The starting design was an antibody Fv, a pair of heavy and light variable domains, modelled against the sulfur carrier protein ThiS from Halobiforma. Every structure and binding verdict here is a computer prediction, untested by experiment.

Target sequence: MQLECVFFGPFRDAVGEKTVHHEVEADRDADRVTVGTLLADLEATYPDLEGELLADDGTATAGDTVVTVDERNVTHLDGLETELDPSSVVRMIPSVYGG

Starting design: VH: EVQLVQSGAEVKKPGASVKVSCEASGYTDDDYITNWVRQATGQGPEWMGWMLMYNVLTGYAQKFQGRVTLTGDTSISTAYMELSSLRSEDTAVYYCARGPLGKSRGFDAGFPLWGRGTLVTVSS VL: DIVMTQSPSILSASVGDRVTITCRASQTVNSLLAWYQQKPAEAPKLLIYKASTLQSGVPSRFSGSGSGTEFTLTISSLQPDDFGIYYCQQVISYPKNFGQGTKVEIK

Residues are numbered sequentially along each chain, without antibody-specific numbering. Binder residues are marked heavy or light, and unmarked residues belong to the target.

In CDR-H1, heavy Asp29 formed a salt bridge and a backbone hydrogen bond with Arg12. Heavy Asp31 paired with Arg12 and Lys18, hydrogen-bonded to the Gly9 backbone and rested against Phe8. Heavy Leu52, Met53, Val56 and Leu57 of CDR-H2 covered a hydrophobic patch formed by Phe8, Val66 and Ile93, while heavy Leu101 of CDR-H3 lay against Phe8, Gly9 and Pro94. At the target's C-terminal tail, heavy Ile33 and Trp50 touched Val96, and light Tyr94 of CDR-L3 contacted Val96 and Tyr97 and hydrogen-bonded to the Val96 backbone.

Each trial was compared with the baseline, the best design up to that point.

## Trial 1: heavy 31 and light 92

Heavy p.Asp31Tyr with light p.Ile92Asn seemed to hurt predicted binding. The variant could not be placed reliably on the target. Tyrosine is bulky and lacks the charge that paired heavy Asp31 with Arg12 and Lys18. Light Ile92 had only grazed Tyr97 and Gly98, so the heavy change was the likelier cause.

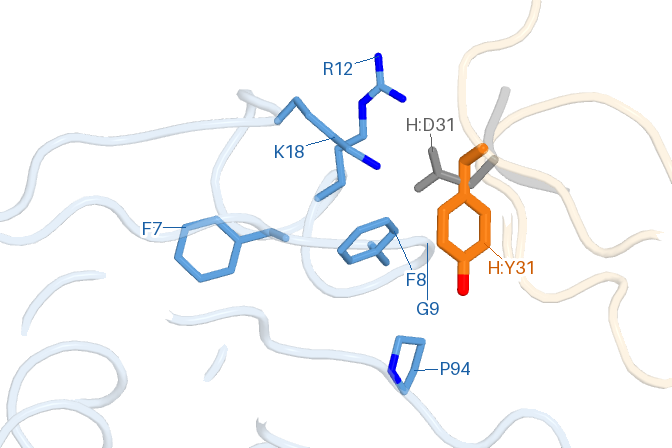
Heavy p.Asp31Tyr laid onto the earlier pose near Phe8, Arg12 and Lys18, with the old side chain gray, the new one orange and target residues blue. Dashes in these pictures mark polar contacts in a single prediction; the text goes by what most predictions agree on, which may be fewer bonds.

## Trial 2: heavy 31 and light 32

Carrying heavy p.Asp31Gly and light p.Leu32Phe, the binder was greatly impaired in predicted binding. Again no dependable pose emerged. Light Leu32, in CDR-L1, had merely brushed Gly99, whereas glycine at heavy 31 removed a side chain engaged with Phe8, Gly9, Arg12 and Lys18, probably the greater loss.

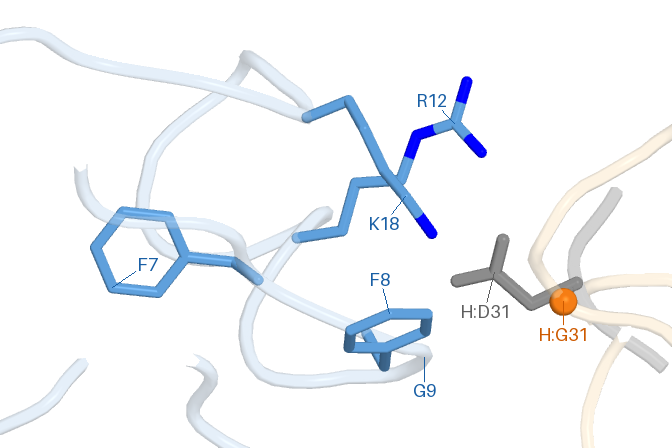
Heavy p.Asp31Gly laid onto the earlier pose beside Phe8, Gly9, Arg12 and Lys18.

## Trial 3: heavy 107 and light 94

Heavy p.Phe107Leu and light p.Tyr94Arg left predicted affinity about the same. The pose shifted, and light Arg94 bonded to the backbone of Tyr97 and Gly98, further along the tail. Heavy 107 in CDR-H3, previously without a steady contact, now touched Val96, while heavy Ile33 and Trp50 left it. Gains and losses apparently balanced, and the baseline stayed.

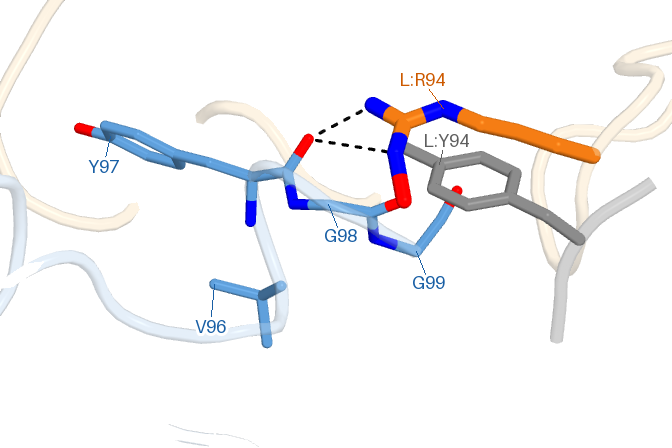
Light p.Tyr94Arg beside Val96, Tyr97, Gly98 and Gly99.

## Trial 4: heavy 54 and light 96

Introducing heavy p.Tyr54Glu and light p.Lys96Leu raised predicted affinity. Light Lys96 had only skimmed the tail, but leucine packed against Tyr97. A nonpolar side chain plausibly suited that ring better than a charge that is costly to bury. Heavy 54 made no steady contact in either form, though its contribution could not be excluded. Both changes entered the baseline.

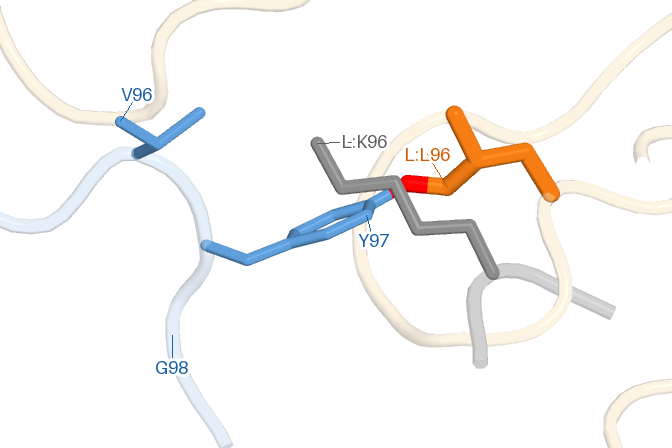
Light p.Lys96Leu beside Val96, Tyr97 and Gly98.

## Trial 5: heavy 108 and light 32

For heavy p.Asp108Ile with light p.Leu32Asp, the prediction was reduced binding. Neither position touched the target steadily before or after, so the effect was presumably indirect. Heavy Glu54 gained a salt bridge to Lys18, but heavy Met53 and Val56 came off Phe8, suggesting that the new contacts did not repay lost hydrophobic packing.

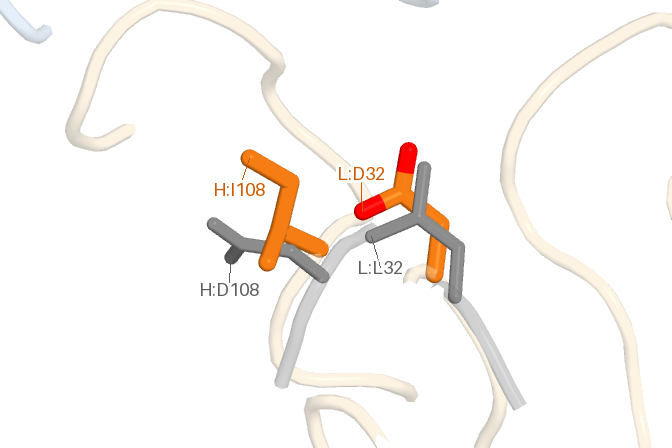
Heavy p.Asp108Ile and light p.Leu32Asp, with no target residue near enough to draw.

## Trial 6: heavy 31 and light 94

Heavy p.Asp31Gln with light p.Tyr94Arg seemed not to matter for predicted binding. Glutamine gave up the salt bridges but kept the Gly9 hydrogen bond and Phe8 packing, while heavy Asp30 stepped in to pair with Arg12. Light Arg94 only grazed Tyr97, which heavy Trp50 now touched. Hydrogen bonding and fit at heavy 31 may therefore have mattered more than charge. Neither change was kept.

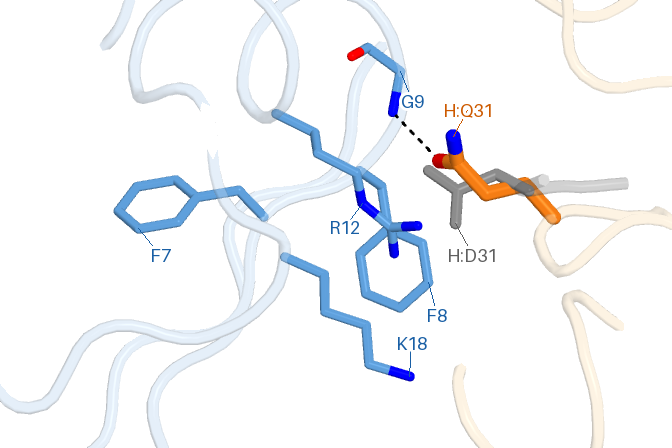
Heavy p.Asp31Gln beside Phe8, Gly9, Arg12 and Lys18.

## Trial 7: heavy 31 and 33

With heavy p.Asp31Pro and p.Ile33Gly, predicted binding fell far below the baseline. No trustworthy pose was found. Proline cannot supply the side-chain hydrogen bond to Gly9, and glycine removed a slight touch on Val96. Placing both a rigid and a very flexible residue in CDR-H1 may also have distorted it.

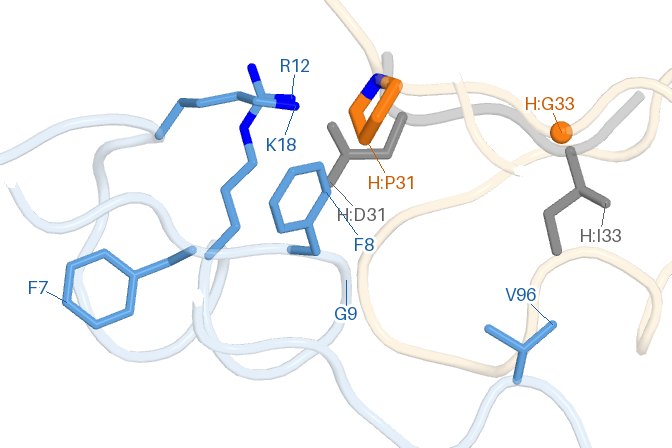
Heavy p.Asp31Pro and p.Ile33Gly laid onto the earlier pose near Phe8, Gly9, Arg12 and Val96.

## Trial 8: heavy 105 and light 94

Heavy p.Arg105Gly and light p.Tyr94Ser boosted predicted affinity. Heavy Arg105 had rested on Gly98, which glycine only brushed, while light Ser94 still touched Tyr97. The gains came nearby: heavy Trp50 packed against and hydrogen-bonded to Tyr97, and heavy Gly106 made a backbone-to-backbone hydrogen bond with Val96. Trimming two large side chains probably let the tail settle closer. Both changes joined the baseline.

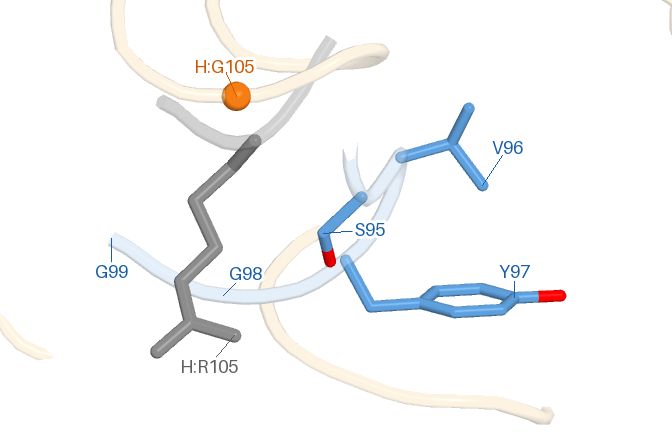
Heavy p.Arg105Gly beside the tail from Ser95 to Gly99.

## Trial 9: heavy 55 and light 32

Introducing heavy p.Asn55Ala and light p.Leu32Asp lowered predicted affinity. Heavy 55 gained contacts with Phe8 and Ile93, but heavy Val56 lost them, and a small alanine was probably a poor substitute. Light 32 remained marginal, and heavy Phe107 left Tyr97. As in trial 5, a salt bridge from heavy Glu54 to Lys18 appeared without rescuing the design.

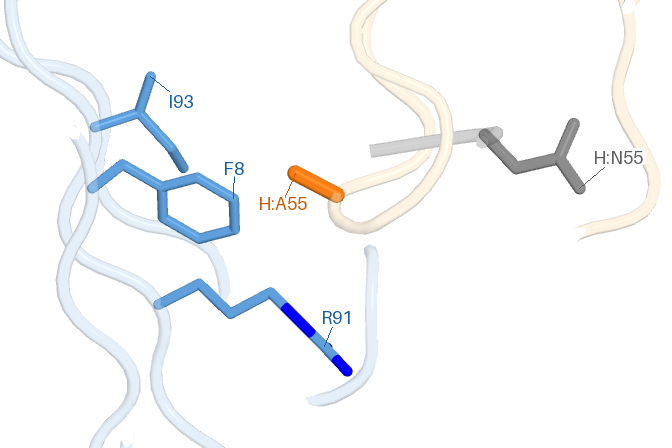
Heavy p.Asn55Ala near Phe8, Arg91 and Ile93, with the old binder laid onto the new pose.

## Trial 10: heavy 33 and 104

Heavy p.Ile33Val with p.Ser104Arg was predicted to reduce binding. Heavy Val33 sat more firmly on Val96 than isoleucine had, and heavy 104 stayed at the fringe of the tail. However, heavy Leu52 lost Ile93 and light Ile92 lost Gly98, which may have outweighed the gain.

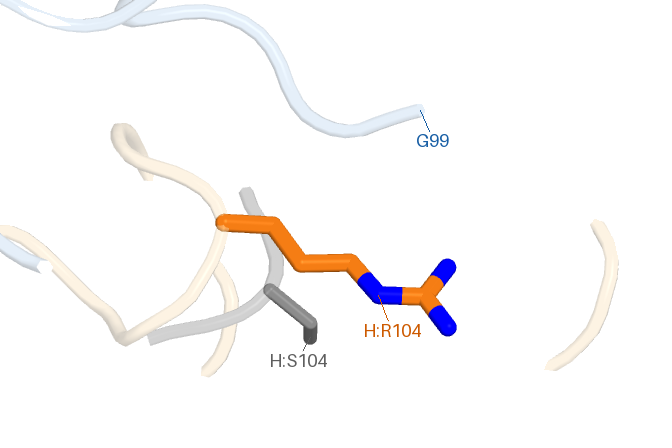
Heavy p.Ser104Arg near Gly99.

## Trial 11: heavy 104 and 112

Heavy p.Ser104Arg with p.Pro112Asp seemed to hurt predicted binding badly. Heavy 104 lost its faint hold on the tail, and heavy 112 had no steady contact either way. Heavy Val56 left Phe8 and Ile93, and heavy Asp29 lost its backbone bond to Arg12. Replacing proline may have loosened CDR-H3, though the contacts did not establish a cause.

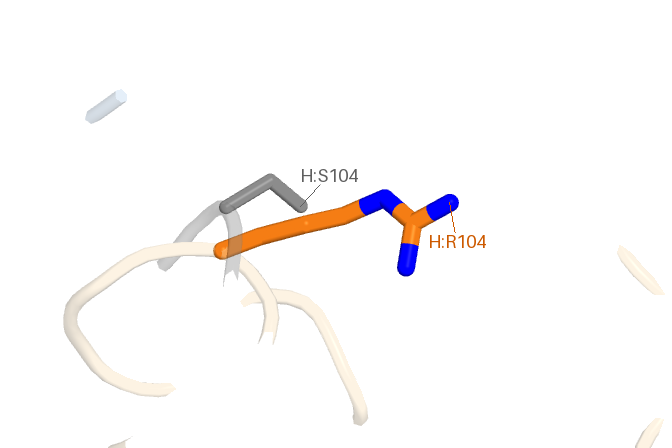
Heavy p.Ser104Arg, with no target residue near enough to draw.

## Trial 12: heavy 56 and 106

Carrying heavy p.Val56Asp and p.Gly106Leu, the binder was severely impaired in predicted binding. Its placement became unreliable. Aspartate put a charge where valine had covered Phe8 and Ile93, and leucine added bulk where glycine's backbone had bonded to Val96. Either could have been enough.

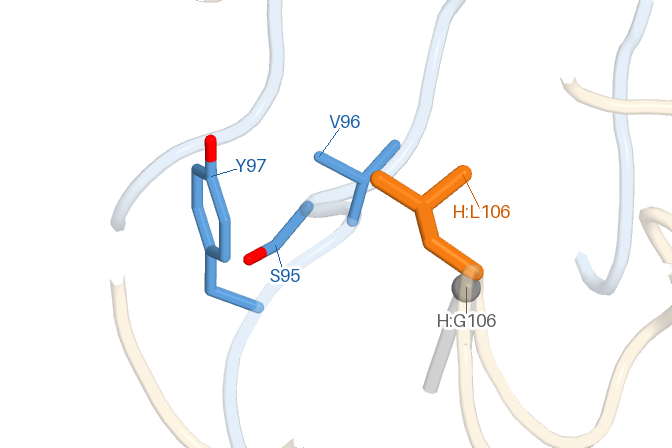
Heavy p.Gly106Leu laid onto the earlier pose beside Ser95, Val96 and Tyr97.

## Trial 13: heavy 103 and light 94

Heavy p.Lys103Gly and light p.Ser94Leu strongly compromised predicted affinity. Heavy 103 remained at the edge of Pro10 and Asp13, and light Leu94 still touched Tyr97. Yet the pose shifted, the hydrogen bond from heavy Trp50 to Tyr97 broke, and heavy Val56 moved from Phe8 and Ile93 to Thr68. Leucine may have crowded the space that serine left open.

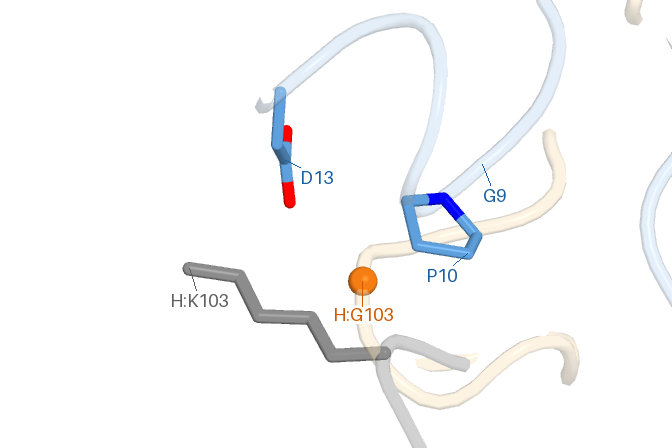
Heavy p.Lys103Gly near Gly9, Pro10 and Asp13.

## Trial 14: heavy 104 and light 94

Introducing heavy p.Ser104Thr and light p.Ser94Tyr sharply lowered predicted affinity. Heavy 104 still only skimmed the tail. The restored light Tyr94 touched Tyr97, but heavy Trp50 lost its packing and hydrogen bond there, and heavy Val56 left Phe8. This reversed part of trial 8, supporting the idea that a small light 94 made room for heavy Trp50 to meet Tyr97.

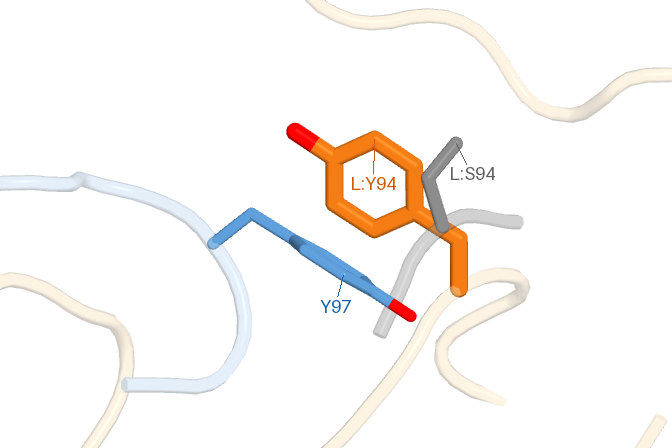
Light p.Ser94Tyr beside Tyr97.

## Trial 15: heavy 31 and 106

For heavy p.Asp31Gly with p.Gly106Ser, the prediction was greatly reduced binding. As in trial 2, no convincing pose formed. Stripping heavy 31 of its side chain probably removed an anchor at Gly9, and serine may also have disturbed the close approach of heavy 106 to Val96.

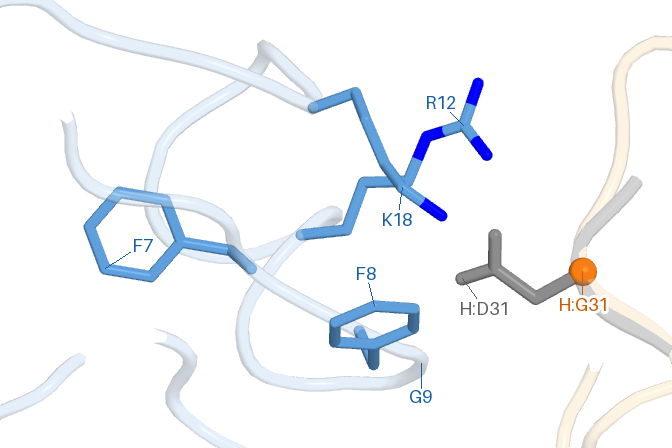
Heavy p.Asp31Gly laid onto the earlier pose beside Phe8, Gly9, Arg12 and Lys18.

## Trial 16: heavy 52 and 107

Heavy p.Leu52Ile with p.Phe107Tyr seemed to hurt predicted binding severely. Heavy Ile52 kept Phe8 but traded Ile93 for Val96, while heavy Tyr107 kept Tyr97 and lost Val96. The hydrogen bonds from heavy Trp50 and Gly106 to the tail both vanished, despite a new salt bridge from heavy Glu54 to Arg91. A moved branch point and an added hydroxyl were apparently enough to upset a close fit.

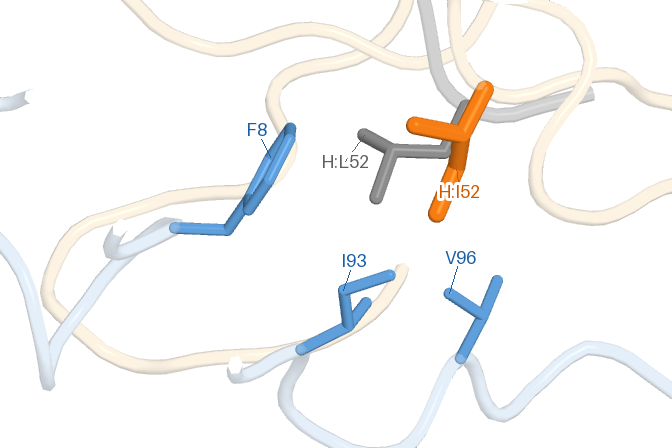
Heavy p.Leu52Ile beside Phe8, Ile93 and Val96.

## Trial 17: heavy 105 and 107

With heavy p.Gly105Ala and p.Phe107Tyr, predicted binding was weaker than the baseline's. Heavy 105 lost its slight contact with the tail, and heavy Tyr107 again lost Val96. In a shifted pose, Tyr97 hydrogen-bonded to heavy Asn35 instead of heavy Trp50, and heavy Val56 left Phe8 and Ile93. The added methyl or hydroxyl may have displaced the tail.

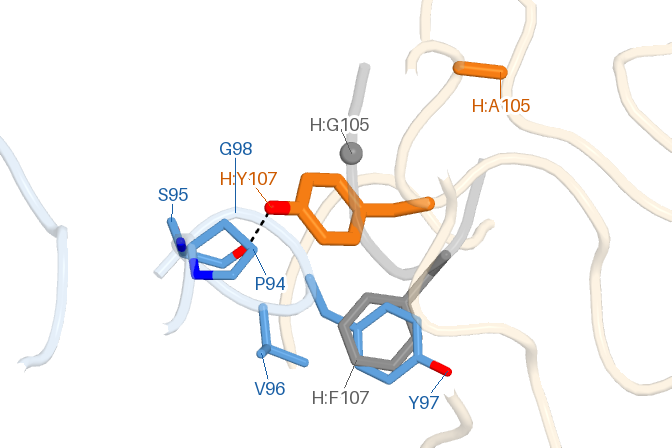
Heavy p.Gly105Ala and p.Phe107Tyr beside the tail from Pro94 to Gly98.

## Trial 18: light 93 and 96

Light p.Ser93Trp and p.Leu96Ile greatly compromised predicted affinity. Tryptophan lost serine's faint touch on Tyr97, light Ile96 still packed against that ring, and heavy Val56 left Ile93. These modest differences did not explain so large a drop.

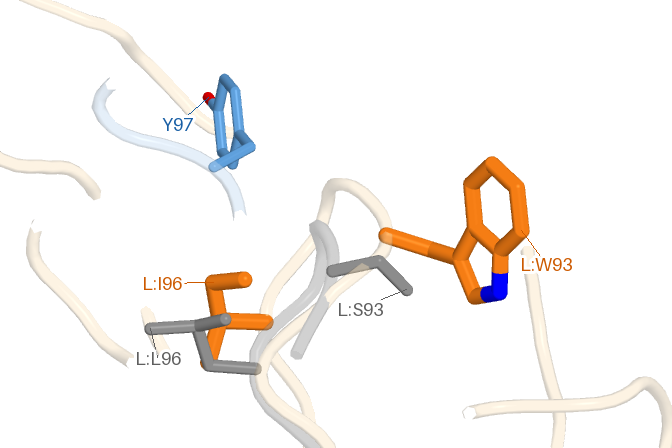
Light p.Ser93Trp and p.Leu96Ile near Tyr97.

## The resulting design

The best design came from trial 8 and carried heavy p.Tyr54Glu and p.Arg105Gly with light p.Tyr94Ser and p.Lys96Leu. Its predicted binding was far better than the starting design's, with moderate confidence in the modelled interface.

Final design: VH: EVQLVQSGAEVKKPGASVKVSCEASGYTDDDYITNWVRQATGQGPEWMGWMLMENVLTGYAQKFQGRVTLTGDTSISTAYMELSSLRSEDTAVYYCARGPLGKSGGFDAGFPLWGRGTLVTVSS VL: DIVMTQSPSILSASVGDRVTITCRASQTVNSLLAWYQQKPAEAPKLLIYKASTLQSGVPSRFSGSGSGTEFTLTISSLQPDDFGIYYCQQVISSPLNFGQGTKVEIK

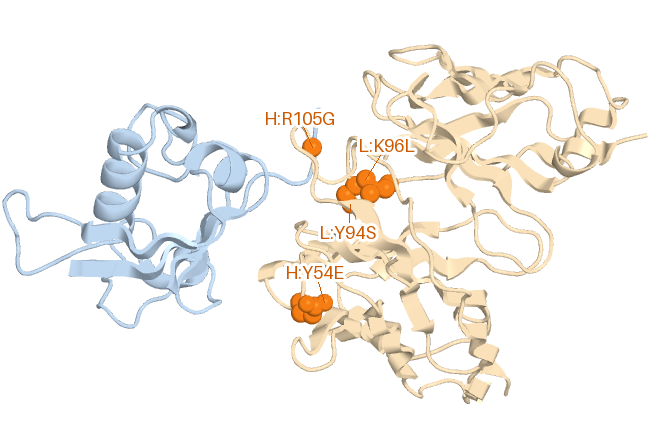
The whole final complex, with the target pale blue, the binder pale orange and side chains that differ from the start shown as orange spheres.

Because changes came in pairs, individual preferences remained inferences. Around Gly9, Arg12 and Lys18, the predictions favored acidic heavy Asp29 and a hydrogen-bonding side chain at heavy 31. Aspartate fitted there and glutamine was tolerated, whereas variants with glycine, proline or tyrosine lost a reliable pose.

Over Phe8, Val66 and Ile93, they favored hydrophobic cover from heavy Leu52, Met53, Val56, Leu57 and Leu101. Many weaker variants pulled heavy Val56 off this patch, and salt bridges gained at its edge did not compensate.

At the tail, they favored heavy Trp50, heavy Phe107 and light Leu96 around Tyr97, with room left by light Ser94 and heavy Gly105 and Gly106. That arrangement allowed backbone hydrogen bonds from heavy Gly106 to Val96 and from light Ile92 to Gly98. The predictions argued against adding bulk at those small positions, putting charge on the hydrophobic patch, or assuming that a conservative swap in the close-packed core would be harmless.